Substitutions in a minibinder against an Actinomycetota glyoxalase

The binder covers a patch of beta strands on a glyoxalase from Actinomycetota, together with nearby loops and parts of the flanking helices. The surface mixes small and branched hydrophobic side chains with polar and charged ones. All structures and changes in binding described here are predictions, and none has been measured.

Target sequence: MENNITETPSMVWPTLIYNDAPAAIKFLKAVGFTAAIVVPNDEDASVIEHCQLRWPEGGGVMLGTAGRDGNEFSQRPTGGGAVYVVTAGPDQAFERAVAAGASVFRQMEGQDYGGRGGTVADAEGNLWSFGDYRGE

Starting binder, a helical protein of 90 residues: MKIKMKIEKLKKRDSYLNFLEENLDEMTEEDVLEVAKEGKEFMNDYVENTDLSISQMLTGFSEEELKKKILKSFSKPLEEIYEEYLKRHQ

Backbone model:
Amino acid sequence: MENNITETPSMVWPTLIYNDAPAAIKFLKAVGFTAAIVVPNDEDASVIEHCQLRWPEGGGVMLGTAGRDGNEFSQRPTGGGAVYVVTAGPDQAFERAVAAGASVFRQMEGQDYGGRGGTVADAEGNLWSFGDYRGE
Amino acid sequence: MKIKMKIEKLKKRDSYLNFLEENLDEMTEEDVLEVAKEGKEFMNDYVENTDLSISQMLTGFSEEELKKKILKSFSKPLEEIYEEYLKRHQ
């Protein structure tokens, strides 16, 4: 029965706004996300009306192009997002992000609680953390 | 590895496009068309079975407009890949 349309629903979806949404999608795919829904503008494919990206271990994020007329959600400032991705492979995700052009915000390291974590900044300043700490 | 076995492992939007782009030089035209057909069938089933309410809220598009746009966003790159195949293989 199982295909990607029957994946476990995520209960929380960060929604991000990018000036260059196609580049953001390319970056996030390189990190390890997969695009489930992509809605480009018909007249200008560089404008992304809506995109949903899923993480293989569960969860996802949404994004769209900043400053679209008639869309109040897109009028938010860019670059202020911070997302923590729980993964069994934080080192690998971090390395893929850096290889895809992210800058290191906080180096991948062991934590006092015994897990590992690190943070990168994407091209527009959103922070992406990868770690194996699952929260309380 | 036979193409049919690889197709059974795809089952995601990006997997079909990535598979084609990564293997285009080694594929026959029949193989390319088979992967494309499977991908189109997968995407049609996906949009018919996915709750698009949040996408509607965030875009302002009707469900029917969204389905068309989502399918076009997959089929357009697929057509470009097929044209690239023909270019590489004359």
């Amino acid at each position: 029965m199982e295909n990607n349309i029957t994946e476990t629903p995520s209960m929380v979806w960060p929604t991000l706004i990018y000036n260059d949404a196609p580049a953001a999608i390319k970056f996030l795919k390189a990190v390890g996300f997969t695009a489930a829904i992509v809605v480009p503008n018909d007249e200008d494919a560089s404008v992304i009306e809506h995109c949903q990206l899923r993480w293989p271990e569960g969860g996802g994020v949404m994004l769209g192009t900043a400053g679209r007329d008639g869309n109040e959600f897109s009028q938010r400032p860019t670059g202020g997002g911070a997302v923590y991705v729980v993964t069994a492979g934080p080192d690998q995700a971090f390395e893929r992000a850096v290889a895809a052009g992210a800058s290191v915000f906080r180096q991948m390291e062991g934590q006092d609680y015994g897990g590992r974590g690190g943070t990168v900044a994407d091209a527009e300043g959103n922070l992406w953390s990868f770690g194996d700490y699952r929260g309380e | 590895m036979k193409i049919k076995m690889k197709i059974e492992k795809l089952k995601k939007r990006d997997s079909y496009l990535n598979f084609l782009e990564e293997n285009l030089d080694e594929m026959t035209e029949e193989d390319v068309l088979e992967v494309a057909k499977e991908g189109k069938e997968f995407m049609n089933d996906y949009v018919e079975n996915t709750d698009l309410s949040i996408s509607q809220m965030l875009t302002g598009f009707s469900e029917e407009e969204l389905k068309k746009k989502i399918l076009k966003s997959f089929s357009k790159p697929l057509e470009e890949i097929y044209e690239e195949y023909l270019k590489r293989h004359q």

At the start, binder helices 2, 3 and 5 lie along the target strand from T34 to P40, while helix 4 covers target H50, Q52, M62 and F73. Each candidate is made from the best design so far, called the baseline, and is compared with it.

The first candidate combines K12Y and S15D, and its computed binding goes up. Binder K12, in a loop, only grazes target N4, whereas the tyrosine lies against target T34, A36 and R54. At position 15, in helix 2, a serine with no lasting contact gives way to an aspartate that hydrogen-bonds to target T34. The broad ring and the new hydrogen bond could each help, and their shares cannot be separated. Both enter the baseline.

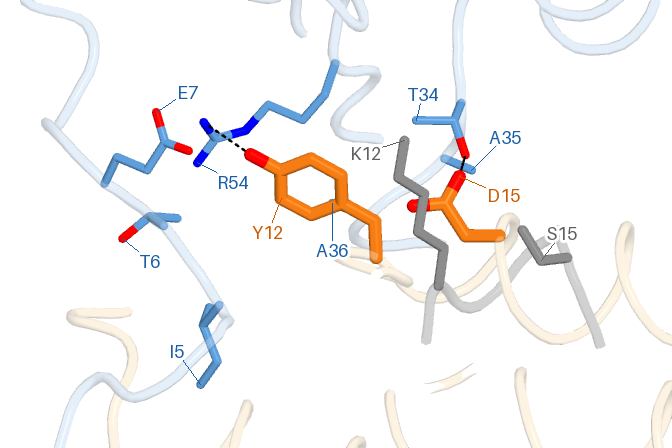
K12Y and S15D near target T34, A36 and R54, with old side chains in gray, new ones in orange and target residues in blue. Throughout, dashed lines are the polar contacts of just the one model drawn; some don't hold up in repeat predictions, and the text doesn't count them.

With F42Y and L52M, the design is expected to be a much weaker binder. The tyrosine in helix 3 reaches target I5, where the phenylalanine has no persistent partner in the baseline. The methionine in the following loop gives up the leucine's faint contact with target I37. These small shifts do not explain so large a drop.

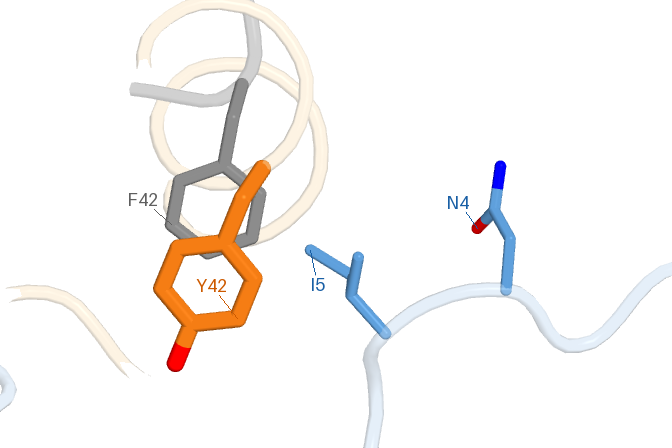
F42Y beside target N4 and I5.

L66N underperforms by a wide margin in silico. Binder L66, in helix 5, rests on target V39, and with asparagine there the complex can no longer be modelled reliably. A polar amide is probably a poor partner for the valine, and it may also unsettle the helix.

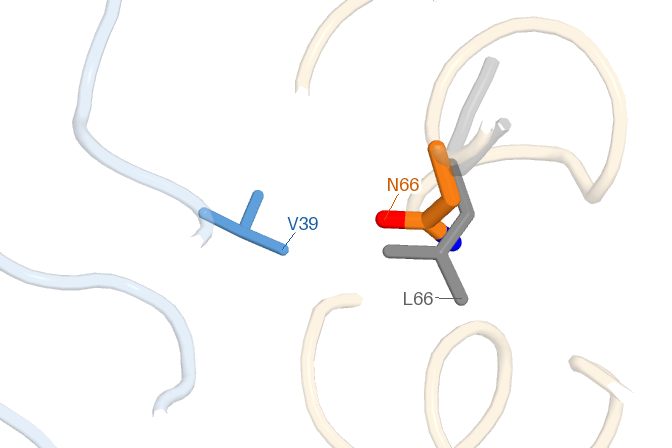
L66N beside target V39.

S55N is expected to make a stronger binder. In the baseline, this helix 4 serine touches target H50 and hydrogen-bonds to it. Asparagine keeps that interaction and also bonds to target Q52, as the serine does in the starting design. The longer amide, both a donor and an acceptor, plausibly bridges these polar residues more easily. N55 is carried forward, although contacts from binder L66 to target V39 and from binder S73 to target P40 fade.

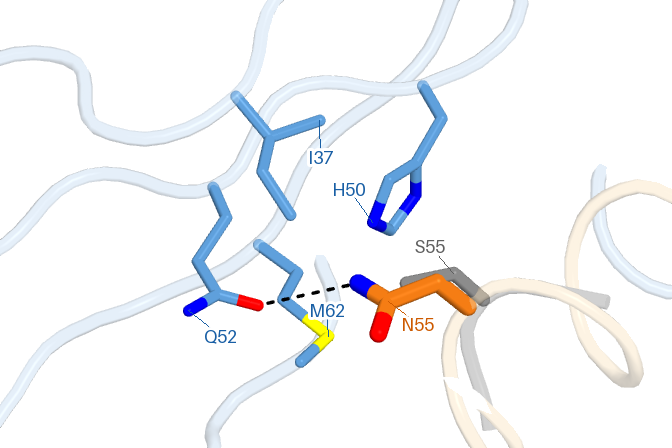
S55N among target I37, H50, Q52 and M62.

Computed binding goes down with M43H and S73A. Binder M43, in helix 3, skims target A36, and histidine finds no regular partner. Binder S73, in helix 5, hydrogen-bonds to the backbone of target V38, while alanine lacks the hydroxyl and only brushes target V38 and P40. That lost bond is a possible cause, but the histidine may also contribute.

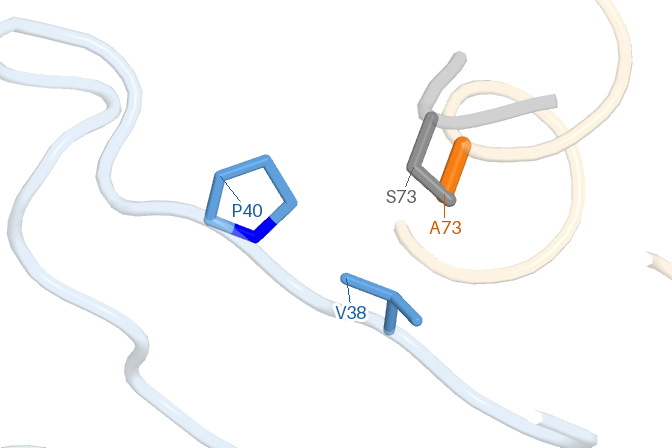
S73A beside target V38 and P40.

The candidate with I54L and I70Y heavily underperforms in silico. Binder I54 in helix 4 normally sits against target M62, and I70 in helix 5 against target I37. The altered design has no dependable bound arrangement from which to read new contacts. Crowding by the tyrosine or the different branching of the leucine could be responsible.

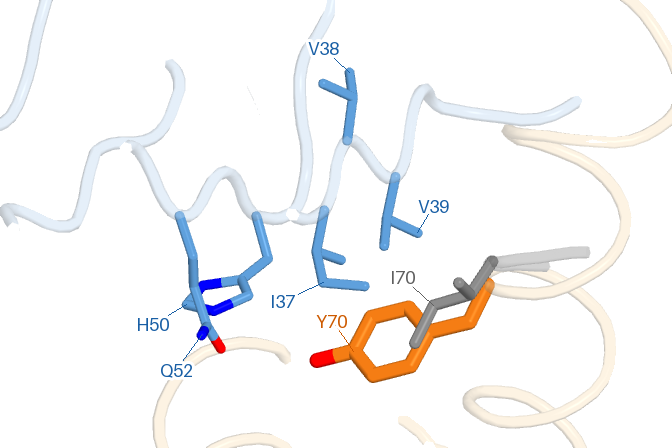
I70Y near target I37, V38, V39, H50 and Q52.

L66F with I70V gives what is expected to be a weaker binder. The phenylalanine reaches target V39 and H50, more than the baseline leucine does, but the shorter valine turns close contact with target I37 into a light touch. Binder I54 also loses target M62. Added bulk at one position apparently fails to make up for a looser fit nearby.

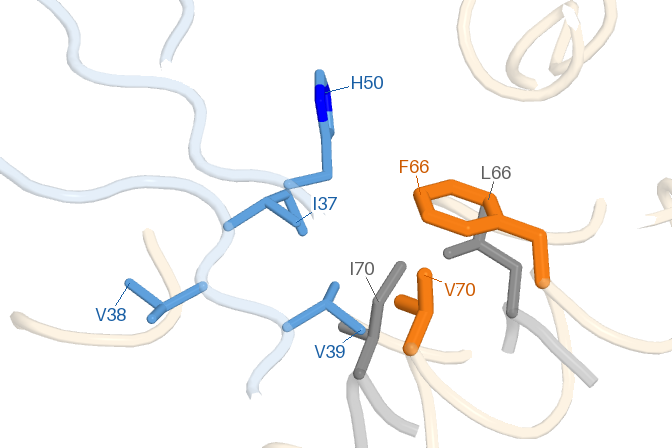
L66F and I70V near target I37, V39 and H50.

M1G leaves computed binding essentially unchanged. Neither methionine nor glycine at the binder's N terminus engages the target, so there is little to gain or lose. The baseline keeps M1.

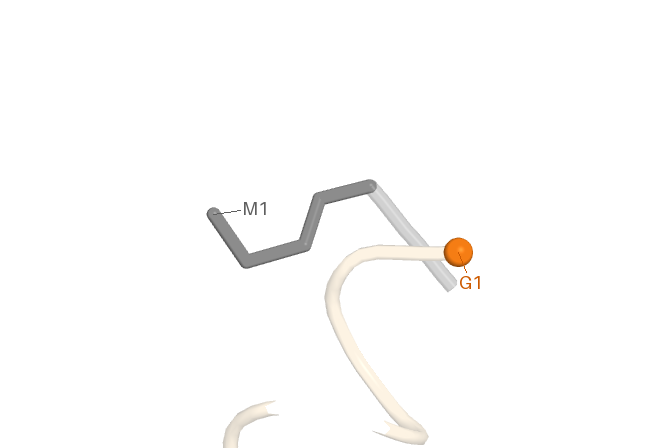
M1G, with no target residue close enough to be drawn.

M57E performs about as well as the baseline in silico. The helix 4 methionine leans on target F73, which the glutamate hardly reaches, and elsewhere binder D14 settles against target K29. The methionine's contact with the ring seems dispensable, but the substitution is not adopted here.

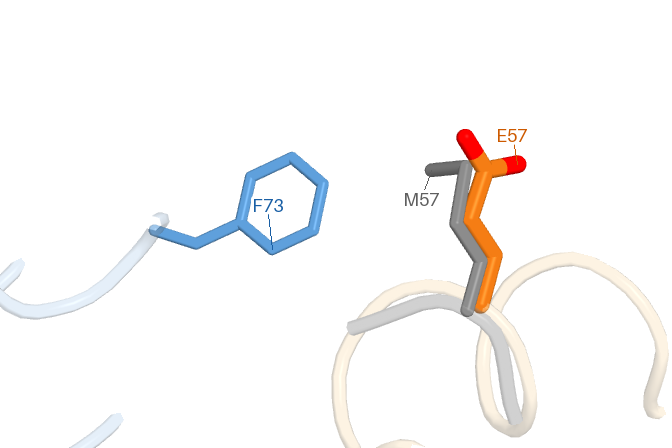
M57E beside target F73.

For F61M with L66I, computed binding falls sharply. Binder F61, in the loop after helix 4, lies against target E49, and L66 lightly touches target V39. With both replaced, the binder's placement becomes too uncertain to interpret. Losing a rigid ring, or putting a beta-branched residue into helix 5, might disturb this corner of the fold.

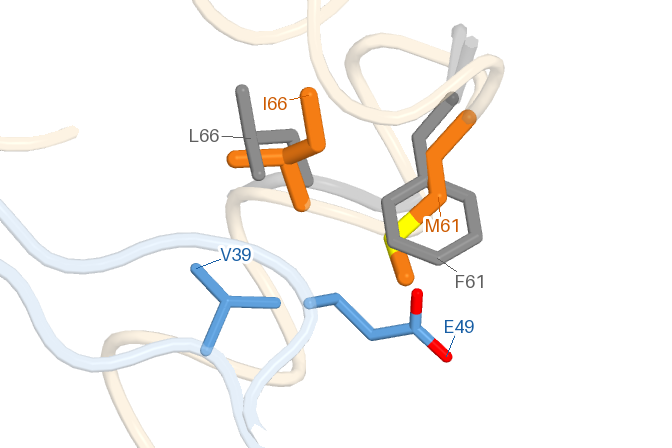
F61M and L66I near target V39 and E49.

L58H and T59S together are expected to make a far weaker binder. In helix 4, L58 nestles against target H50 and F73, and T59 against target H50. The replacements keep these contacts; the histidine adds target T15 and a hydrogen bond to target H50, and the serine adds a backbone hydrogen bond with target N71. However, binder N55 loses its bond to target Q52, and D15 its bond to target T34. Burying a polar ring in place of leucine may cost more than the new bonds return, though the serine could share the blame.

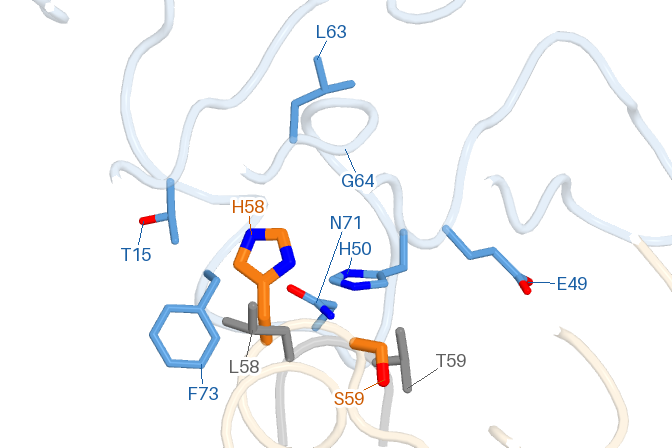
L58H and T59S near target T15, H50, N71 and F73.

M57E paired with P77A outperforms the baseline by a wide margin in silico. As before, the glutamate loosens the contact with target F73, and binder D14 rests against target K29. Neither proline nor alanine at binder position 77 holds a contact with the target. Since M57E alone is neutral, the gain points to P77A, by itself or in combination. The contacts do not explain it, but proline lacks a backbone NH and alanine favors helices, so helix 5 may be better formed. Both substitutions join the baseline.

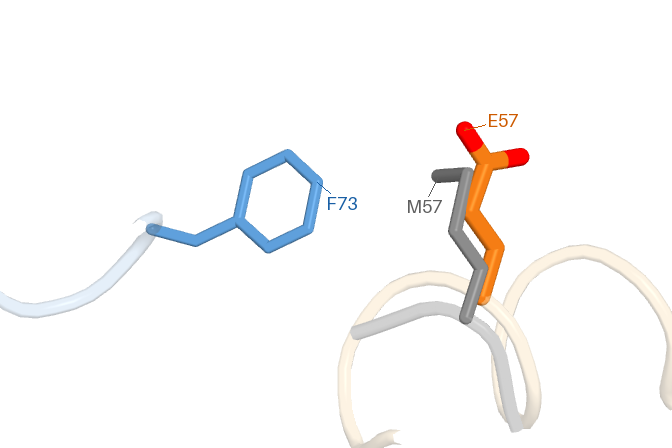
M57E, from the pair with P77A, next to target F73.

D14E lowers computed binding. In helix 2, either acid forms a salt bridge with target K29, touches target A35 and makes a backbone-to-backbone hydrogen bond with it. The visible difference is next door, where binder D15 no longer lies against target T34. The extra methylene may nudge this segment out of its best fit.

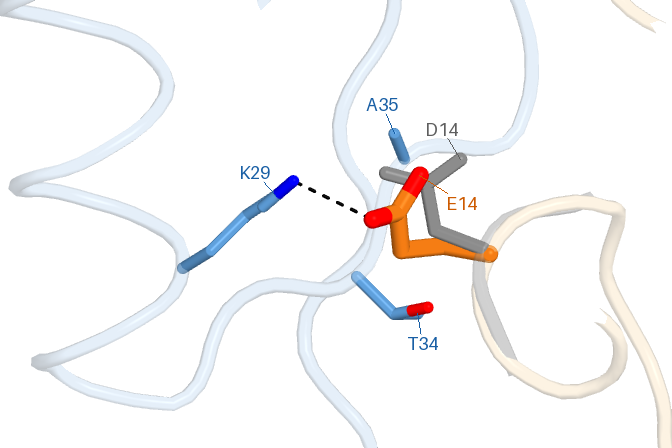
D14E near target K29, T34 and A35.

The pair F42N and T59Q underperforms greatly in silico. Binder position 42 has no stable target contact before or after. The glutamine keeps the threonine's contact with target H50 and adds a hydrogen bond to it, but binder D15 lets go of target T34, and I54 of target M62. The longer side chain may shift helix 4, or the binder may need F42 for its own packing.

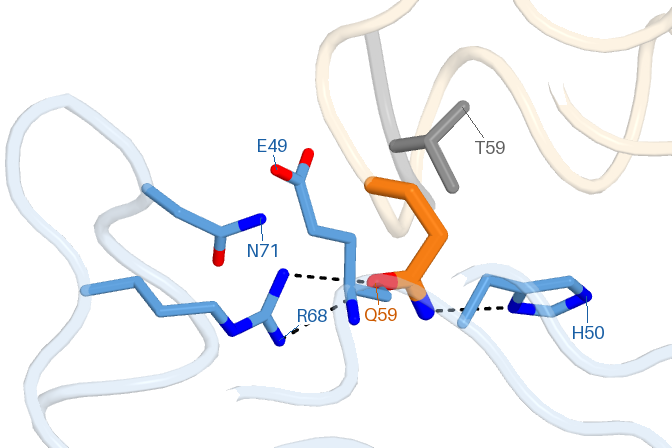
T59Q near target E49, H50 and N71.

Y46L is expected to produce a much weaker binder. The helix 3 tyrosine lies against target I37, whereas leucine only skims target A36 and I37. Binder I54 and L58 also lose their contacts with target M62 and H50, respectively. The large ring probably both covers the strand and helps keep helix 4 seated.

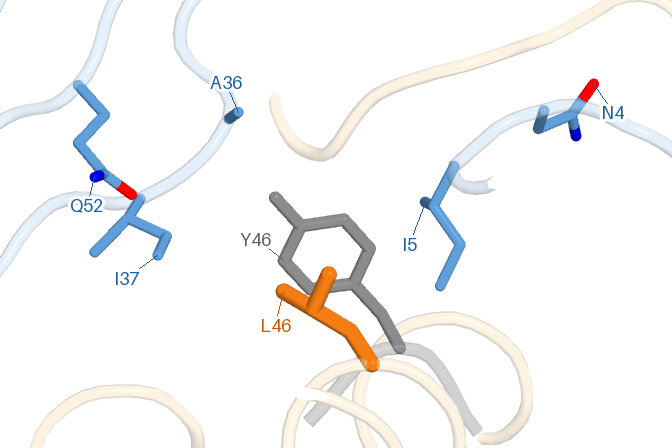
Y46L near target A36, I37 and Q52.

Computed binding drops steeply with F42R and S73V. Like the phenylalanine, the arginine forms no lasting target contact. The valine trades the serine's hydrogen bond to the backbone of target V38 for contact with target P40, and binder D15 loses target T34. As with S73A, losing the hydroxyl is a plausible cost, but neither substitution at binder position 73 is tested alone.

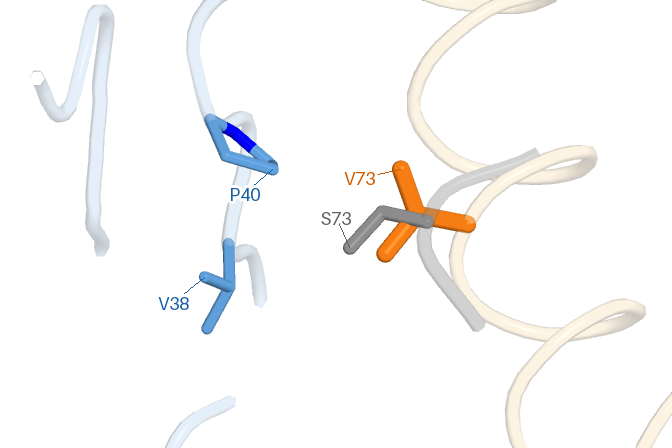
S73V beside target V38 and P40.

N55L falls far short of the baseline in silico. Leucine fits against target I37 and H50 but cannot make the asparagine's hydrogen bonds to target H50 and Q52. Binder I54 and L58 lose contacts too, and the salt bridge from binder K72 to target D42 disappears. Taken with the serine result, this suggests that the site wants a hydrogen-bonding side chain more than extra hydrophobic surface.

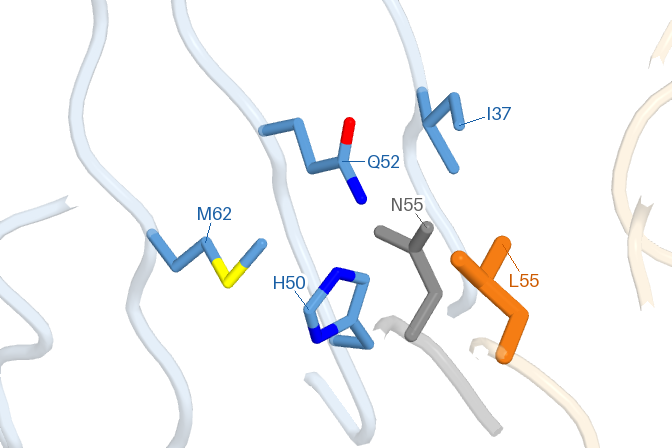
N55L among target I37, H50, Q52 and M62.

With R13W and L52V, a far weaker binder is expected. Binder R13, in helix 2, lies along target A36 and V38, and tryptophan extends that contact to target I37. The valine loses the leucine's marginal contact with target I37. Hydrogen bonds from binder D15 to target T34 and from N55 to target Q52 also vanish. The bulky indole may displace these partners, or the valine may alter its loop.

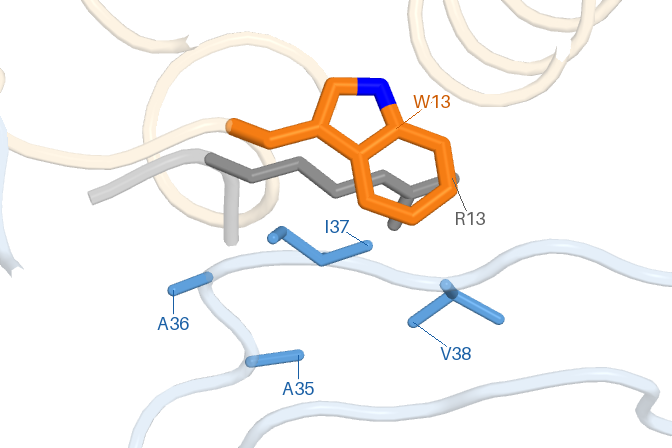
R13W along target A35, A36, I37 and V38.

F42E with E57R brings computed binding down. Binder position 42 again has no persistent target contact, and arginine at 57 grazes target F73 just as glutamate does. Binder D15 loses its hold on target T34, but the local contacts offer no clear cause.

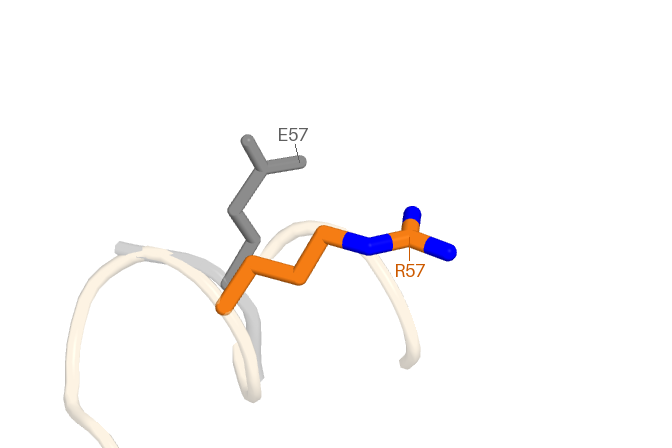
E57R, with no target residue near enough to be drawn.

The best design overall carries K12Y, S15D, S55N, M57E and P77A. It is expected to be a much stronger binder than the starting design, and its interface is modelled with confidence.

Final binder sequence: MKIKMKIEKLKYRDDYLNFLEENLDEMTEEDVLEVAKEGKEFMNDYVENTDLSINQELTGFSEEELKKKILKSFSKALEEIYEEYLKRHQ

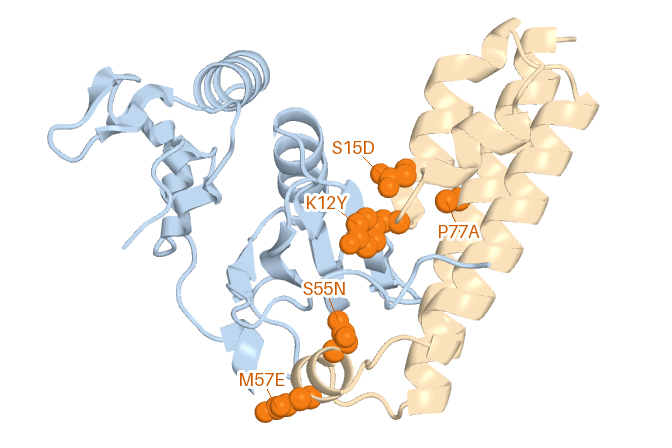
The whole final complex, with the target in pale blue, the binder in pale orange and side chains that differ from the start as orange spheres.

Along the target's T34 to V39 strand, the predictions favor a mix of close packing and well-placed polar groups. Binder Y46 supplies a large ring against target I37, with I70 alongside it. Binder Y12 and D15, favored as a pair, cover the end around target T34, and the short acid D14 suits target K29 better than glutamate does. Designs that retain binder R13 and the S73 hydroxyl fare better at target V38, while binder K69 and K72 complement target D42.

At target H50 and Q52, the predictions favor an amide at binder position 55, surrounded by I54, L58, T59 and F61. Away from the target, they favor A77, at least alongside E57, and tolerate glycine at position 1.

The clearest substitutions to avoid are asparagine at binder position 66, leucine at 46 or 55, and glutamate at 14. Every candidate that replaces binder F42 or L52 also underperforms in silico, although always with a second substitution present. Added contacts alone are a poor guide here, because several candidates gain them locally while giving up established ones at target T34, Q52 or M62.